# Substitutions in a minibinder against a bacterial heme-binding protein

The target is a bacterial heme-binding protein.

Target sequence: MHMRPHLNEIDIILMCEAARRCAEANSWSVTIAIVDEGGALLRLERMDGTGSATSEIAIGKAKMAAISRRKSKDMEERIAERPVFLKLSYGLPIQGGLPIMVEKWCLGGIGVSGVQSHQDESIAQAALDALLSNAETISAILPAKAL

Starting binder sequence: QSIAERVDEAGSKMTPARALSFVHRIMEWLRPNLPPSDKEYIEIRAALLKIAAEKGKDDPELAELFQEILSSN

A model of the two together, with the target as the first chain:
């Protein structure tokens, strides 16, 4: 048996709130998907005005990032160079998905769909930044054991 | 500055969602590291309760999550 960290409901609330704030600040309407380290869906939030097709797209981007432990854009670029890598995609290899990396652990993936791919990714990055920034604040206040 | 003072200062600037995560993580450290009778434990928990009251006041679901985190068992 091996112990590892996992995303909890509170982590998901924090990330989704940050992603929504980023989208709202830019007047963007998107769908946000968070998956666990195995690609299983944890949370799906579709903002009003966002098309229903974005739900599966956001999930696919999140899965790609979680399973590969890399940006979904990285596989997109690999496929553009070597199309055979389409057969190795475990999700949707389109920019807008990021792995949720905390220290050495991949806790899952976040995927965003509804605007341009680089804008989708910037929303996903805002969610990760909120998660990581809170960890930094806590680290600065508490003794190292709290990490 | 004490841990309690740093906690109070940091939490006052947070969004409700960020505050929830922050309070949770501080309590995860607090419970196993200090006895409940410790002066520092009491001061840190008082700071967390203040944050929870302010950041949870307009969202009953967040207020309930704060209560769960801060329950003494």
């Amino acid at each position: 048996m091996h112990m590892r960290p996992h995303l909890n409901e509170i982590d998901i609330i924090l990330m989704c709130e940050a992603a929504r704030r980023c989208a709202e600040a830019n007047s963007w309407s998107v769908t946000i998907a968070i998956v666990d380290e195995g690609g299983a869906l944890l949370r799906l939030e579709r903002m009003d005005g966002t098309g229903s097709a974005t739900s599966e797209i956001a999930i696919g981007k999140a899965k790609m990032a979680a399973i590969s432990r890399r940006k979904s854009k990285d596989m997109e670029e690999r496929i553009a160079e070597r199309p055979v890598f389409l057969k190795l995609s475990y999700g949707l290899p389109i920019q807008g998905g990021l792995p949720i990396m905390v220290e050495k652990w991949c806790l899952g993936g976040i995927g965003v769909s509804g605007v341009q791919s680089h804008q989708d990714e910037s929303i996903a990055q805002a969610a990760l930044d909120a998660l990581l920034s809170n960890a930094e604040t806590i680290s600065a206040i508490l003794p190292a054991k709290a990490l | 500055q004490s841990i309690a003072e740093r906690v109070d200062e940091a939490g006052s600037k947070m969004t409700p969602a960020r505050a929830l995560s922050f309070v949770h993580r501080i309590m995860e450290w607090l419970r196993p590291n200090l006895p409940p009778s410790d002066k520092e434990y009491i001061e840190i928990r008082a700071a967390l309760l203040k944050i929870a009251a302010e950041k949870g006041k307009d969202d009953p679901e967040l207020a309930e999550l704060f209560q769960e985190i801060l329950s003494s068992n």

All structures and binding outcomes here are predictions from a computer model, not measurements.

## R6V

R6V, in binder helix 1, is predicted to bind worse than the starting design, which remains the incumbent. Valine rests against target I141 just as arginine does, but binder R18 loses its contact with target L14 and its hydrogen bond to target S133. Binder I3 gains contact with target P143. Touching the target from position 6 is apparently not enough, and arginine's length or polar tip may matter.

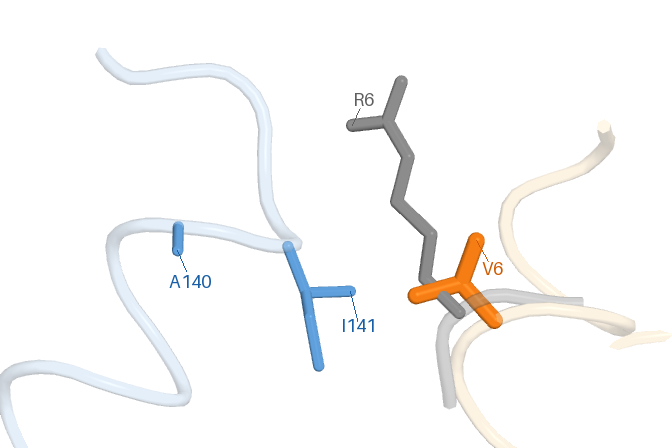
R6V, with the old side chain in gray, the new one in orange, and target A140 and I141 in blue. Throughout, dashed lines are the polar contacts of just the one model drawn; the text goes by what most predictions agree on, which may be fewer bonds.

## I3E+N33Y

With I3E+N33Y, computed binding falls sharply. In the incumbent, I3 in helix 1 only grazes target I141, L142 and P143, while N33 in helix 2 has no consistent partner. The variant cannot be placed reliably on the target. A charge beside that nonpolar patch could be unfavorable, but the effects of the two substitutions cannot be separated.

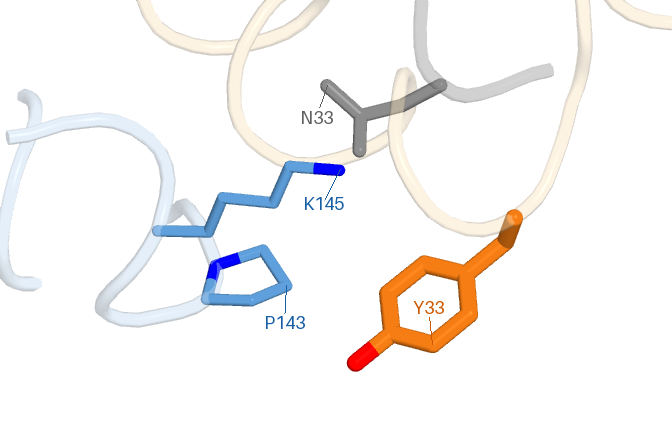
N33Y near target P143 and K145, with the variant superimposed on the incumbent's pose.

## L20V

L20V, in helix 2, scores about level with the incumbent and is not kept. Leucine lies against target I10 and I13, whereas the shorter valine reaches only I10. Elsewhere, binder I3 meets target P143, and binder E61 sits near the similarly charged target E9. Contact with I13 from this position appears dispensable.

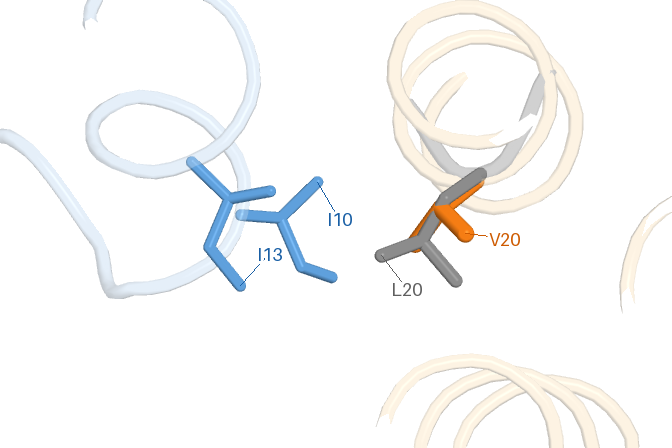
L20V beside target I10 and I13.

## R18E+R25K

The helix 2 pair R18E+R25K leaves computed binding essentially unchanged, and the incumbent stays. Glutamate keeps the contact with target L14 but gives up arginine's hydrogen bonds to target S133, N134 and T137. Lysine at 25 lies against target I138, as arginine does. Binder S21 and I26 lose contact with target L14 and I138, respectively. Tolerance of the charge reversal suggests that the R18 hydrogen bonds add little overall, perhaps because water can satisfy the same groups.

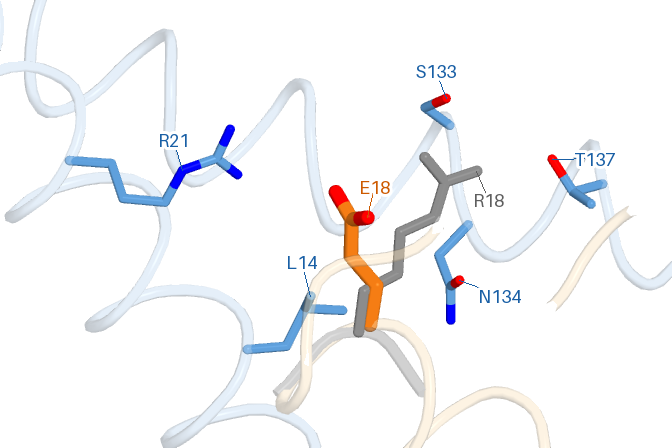
R18E among target L14, R21, S133, N134 and T137.

## W29I+I69F

W29I+I69F comes out about even in the prediction and is not carried forward. In helix 2, tryptophan spans target L142, P143 and A146, while isoleucine retains only L142. In helix 4, phenylalanine loses the contact that I69 makes with target I10. New interactions may compensate: binder I3 and N33 touch target L142 and L147, respectively, and binder T15 hydrogen-bonds to target E17.

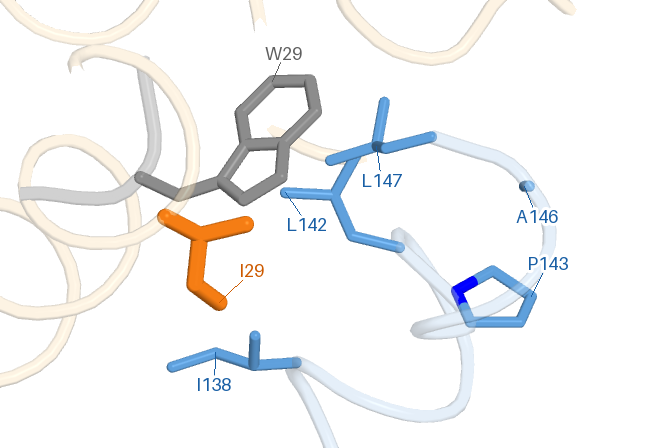
W29I with target I138, L142, P143, A146 and L147.

## I26T

I26T, in helix 2, scores below the incumbent. Isoleucine sits against target I138 and L142, and threonine keeps only L142, although binder T15 gains contact with target R21. Threonine is branched like isoleucine but is smaller and carries a hydroxyl group, which probably suits these hydrocarbon neighbors poorly.

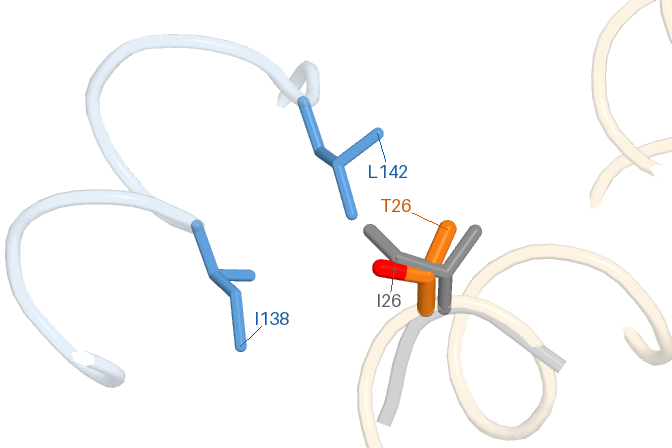
I26T next to target I138 and L142.

## I3W

The helix 1 substitution I3W lowers computed binding. Where isoleucine only brushes target I141, L142 and P143, tryptophan makes a definite contact with P143. Aromatic rings often stack well on proline, so the contacts do not explain the decline.

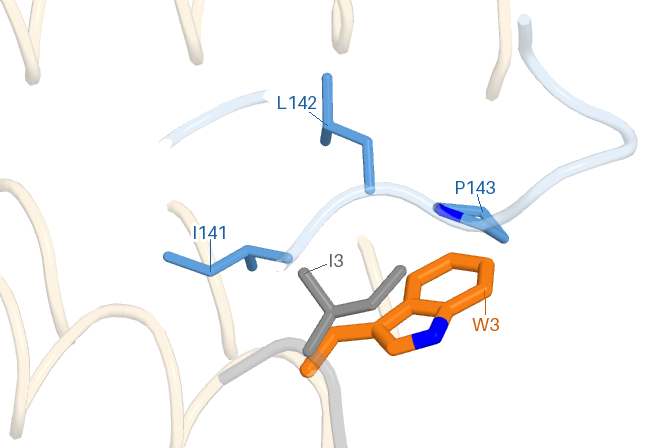
I3W alongside target I141, L142 and P143.

## L65A

L65A, in helix 4, makes no appreciable difference to the prediction and is not adopted. Leucine lies at the fringe of target E9 and I13, and alanine makes no lasting contact. Binder R18 gains packing against target N134. The leucine seems to contribute little, since most of its side chain can be removed without cost.

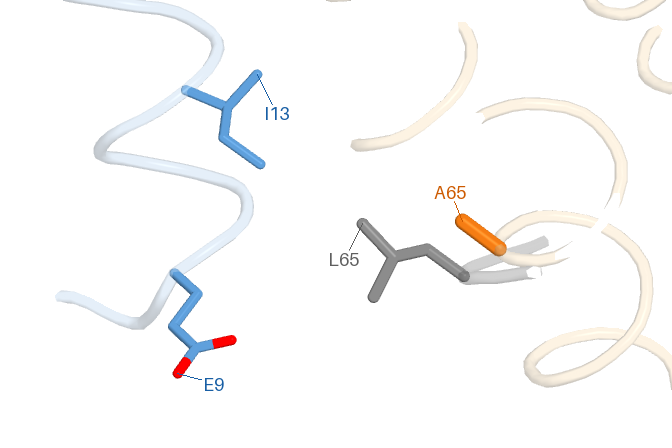
L65A near target E9 and I13.

## R25K

On its own, R25K is predicted to bind about as well as the incumbent, which is retained. Both residues lie against target I138, and binder I3 picks up target P143. Arginine and lysine each offer a hydrocarbon stem ending in a positive charge, which may make them interchangeable here.

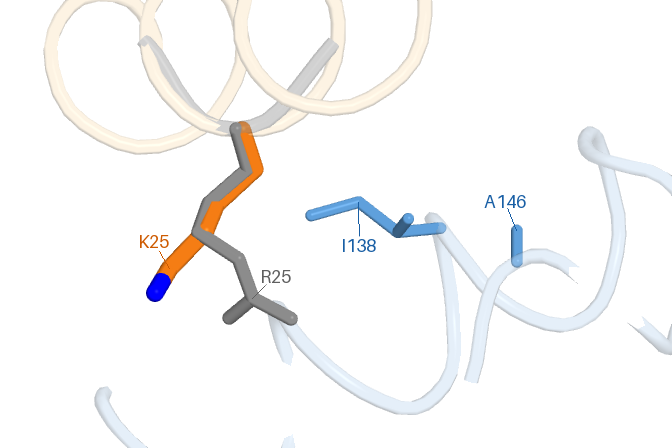
R25K with target I138 and A146.

## I3Y

I3Y comes out behind in the prediction. Like tryptophan, tyrosine replaces isoleucine's glancing contacts with packing against target P143, and again no lost interaction accounts for the result. Together, the two variants suggest that a bulky aromatic ring is a poor fit at this end of helix 1.

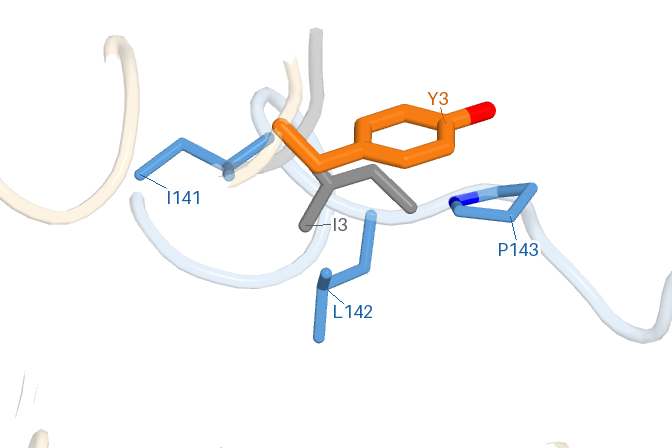
I3Y beside target I141, L142 and P143.

## I26L

Computed binding holds steady with I26L, so the starting design is still the incumbent. Leucine keeps target L142 and loses target I138, while binder I3 gains target P143. Threonine loses the same contact and fares worse, which points to its polarity or smaller size, more than the missing I138 contact, as the likely problem.

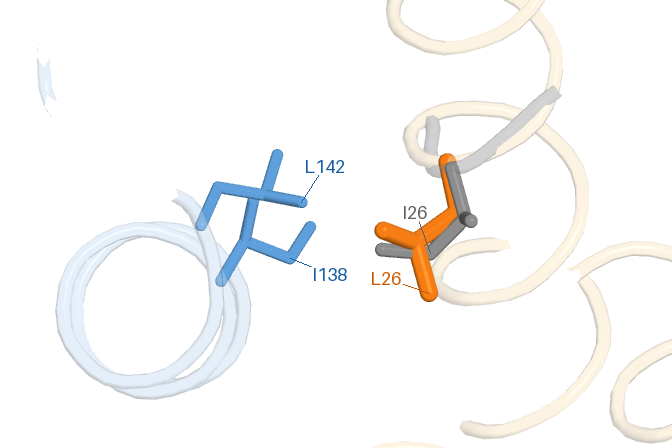
I26L near target I138 and L142.

## F22L

F22L, in helix 2, is predicted to bind better and becomes the incumbent. Phenylalanine touches target I138 and I141, whereas leucine rests on I138 alone. Binder T15, in a loop, now hydrogen-bonds to target E17 and lies against target R21, and binder I3 meets target P143. In exchange, binder R18 loses its hydrogen bonds to target S133 and T137, and binder S21 loses contact with target L14. The smaller side chain may let the binder settle into a more favorable position.

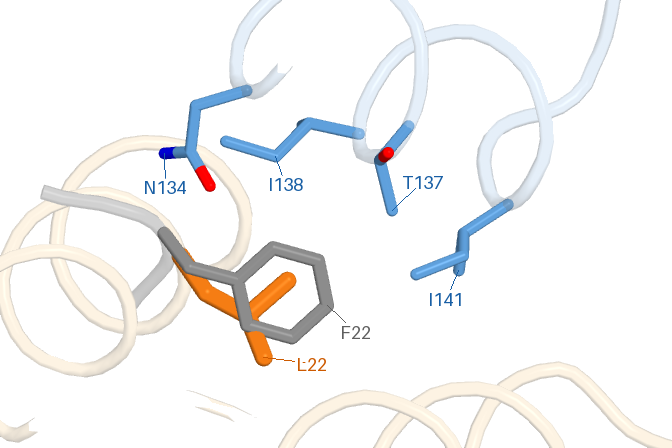
F22L among target N134, T137, I138 and I141.

## L22V

L22V scores below the new incumbent. Leucine's packing against target I138 gives way to marginal contact with target N134, T137, I138 and I141. Binder R6 and R18 gain hydrogen bonds, but those from the binder A17 backbone to target E17 and from R18 to target N134 disappear. Valine may be too short, or branched too near the backbone, to fill the site.

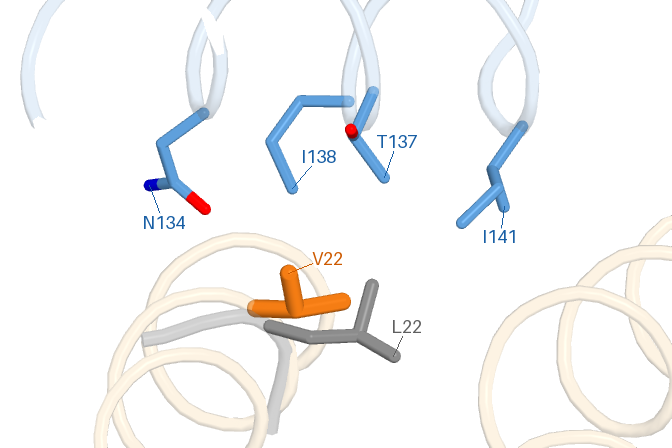
L22V with target N134, T137, I138 and I141.

## R25M

Computed binding goes down with R25M. Methionine preserves arginine's contact with target I138, and binder I69 gains contact with target I10, so packing offers no explanation. Because lysine is tolerated in the starting design, a positive charge may be what matters, although no salt bridge from this position is seen.

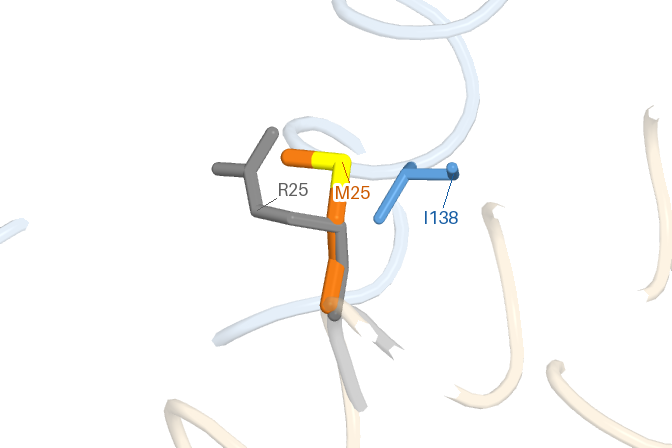
R25M beside target I138.

## L22I

L22I is predicted to bind worse than the incumbent. Isoleucine touches more of the target than leucine does, adding N134 and T137 to I138, and binder R6 and R18 gain hydrogen bonds. However, binder T15 and the A17 backbone both lose their hydrogen bonds to target E17. Isoleucine and valine both branch at the beta carbon, and that shape may shift helix 2 away from its preferred seat.

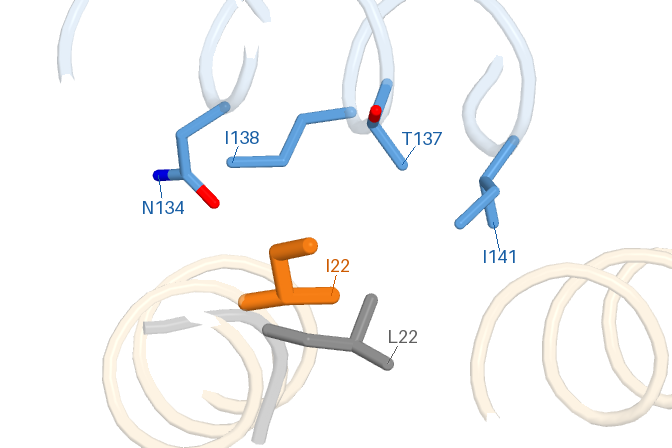
L22I near target N134, T137, I138 and I141.

## A17G

A17G, in helix 2, comes out ahead in the prediction and joins F22L in the incumbent. Alanine touches target I13 and E17 and makes a backbone hydrogen bond to E17. Glycine keeps just the hydrogen bond, and no new contact accounts for the gain. Removing the methyl group could relieve crowding where the binder backbone approaches the target.

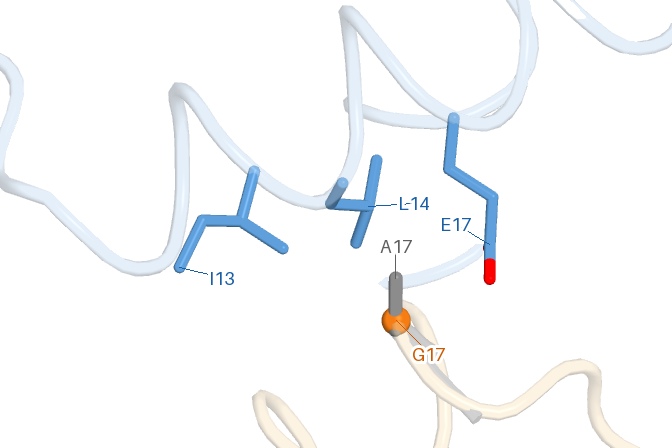
A17G next to target I13, L14 and E17.

## R18E+L65K

With R18E+L65K, computed binding goes up, and both substitutions are carried forward. Glutamate at 18 keeps the packing against target L14 and N134 and the backbone hydrogen bond to N134, losing only the bond to target S133. At 65, leucine's faint contacts give way to a lysine salt bridge with target E9 and packing against target I13. Binder R6 also gains a hydrogen bond to the backbone of target I141.

Lysine suits this site chemically, with a stem for the nonpolar residue and a charged tip for the acidic one. It is a plausible source of the gain, especially as R18E+R25K is neutral, but neither R18E nor L65K is tested alone.

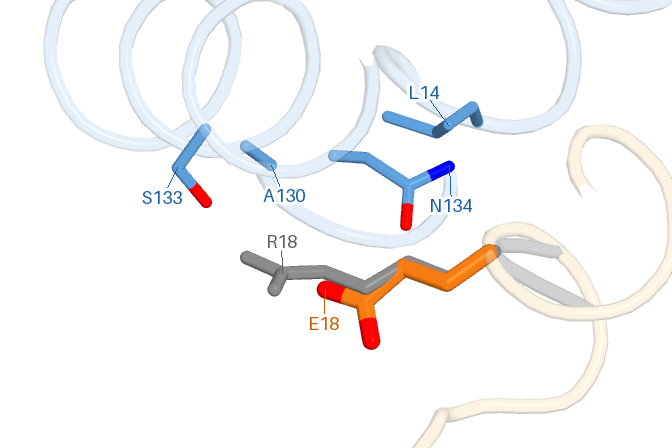
R18E with target L14, A130, S133 and N134.

## R6W+L62F

R6W+L62F scores far below the incumbent. Before the change, R6 lies against target I141 and hydrogen-bonds to its backbone, while L62 in helix 4 scarcely reaches target I13. Afterward, the model finds no dependable arrangement of the complex. Loss of the arginine or the bulk of either ring could be responsible.

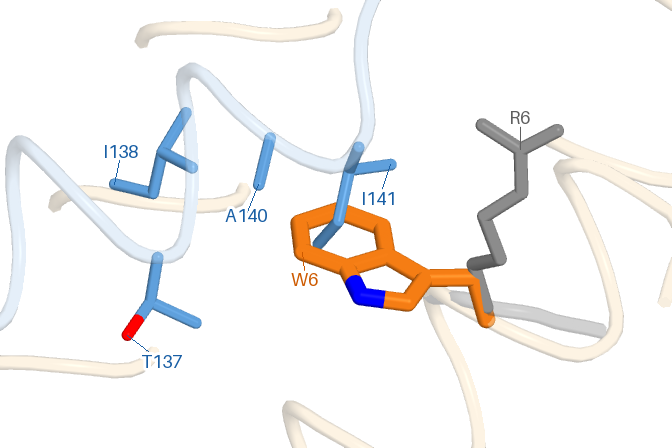
R6W near target T137, I138, A140 and I141, with the variant overlaid on the incumbent's pose.

## R6L+L20F

R6L+L20F brings a large drop in computed binding. Leucine at 6 still touches target I141, but its side chain cannot donate arginine's hydrogen bond. Phenylalanine at 20 keeps target I10 and adds I13, while the backbone of binder E18 loses its hydrogen bond to target N134. The result agrees with the other replacements of R6, though the larger ring at 20 might also displace helix 2.

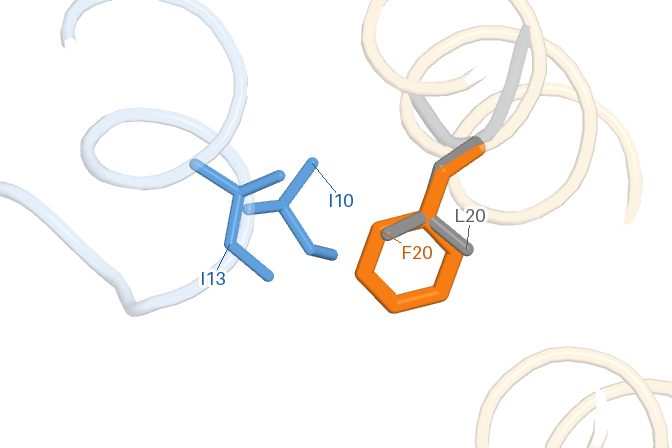
L20F beside target I10 and I13.

## A17G+R18E+F22L+L65K

The best design overall carries A17G+R18E+F22L+L65K. It is predicted to bind far better than the starting design, and its interface is modelled with confidence.

Final binder sequence: QSIAERVDEAGSKMTPGEALSLVHRIMEWLRPNLPPSDKEYIEIRAALLKIAAEKGKDDPELAEKFQEILSSN

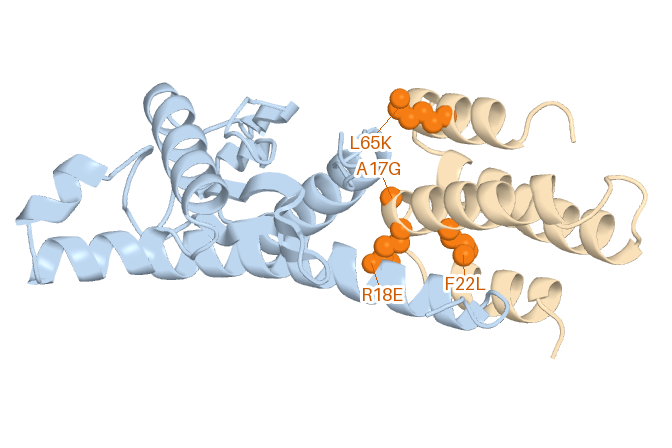
The whole final complex, with the target in pale blue, the binder in pale orange, and the side chains that differ from the start as orange spheres.

The predictions favor a binder that lays helix 2 across the target's nonpolar side chains. Binder L20 and H24 cover target I10, binder E18 meets target L14, binder L22 and R25 share target I138, and binder I26 and W29 cover target L142, with W29 extending to P143. Hydrogen bonds flank this packing, from binder T15 and the G17 backbone to target E17, and from binder S21 and the E18 backbone to target N134.

Within helix 2, the predictions prefer leucine at 22 over phenylalanine, valine or isoleucine, and glycine at 17 over alanine. They favor a long, positively charged side chain at 25 and a nonpolar one such as isoleucine or leucine at 26. Position 18 accepts either charge, and position 20 tolerates valine. On the neighboring helices, the favored design keeps arginine at 6 against target I141 and, together with E18, has lysine at 65 facing target E9 and I13.

The predictions argue against aromatic residues at binder position 3, nonpolar replacements for R6, beta branching at 22, methionine at 25 and threonine at 26. Extra contact alone is a poor guide for this target: several substitutions that touch more of it lower computed binding, while F22L and A17G raise it with smaller side chains.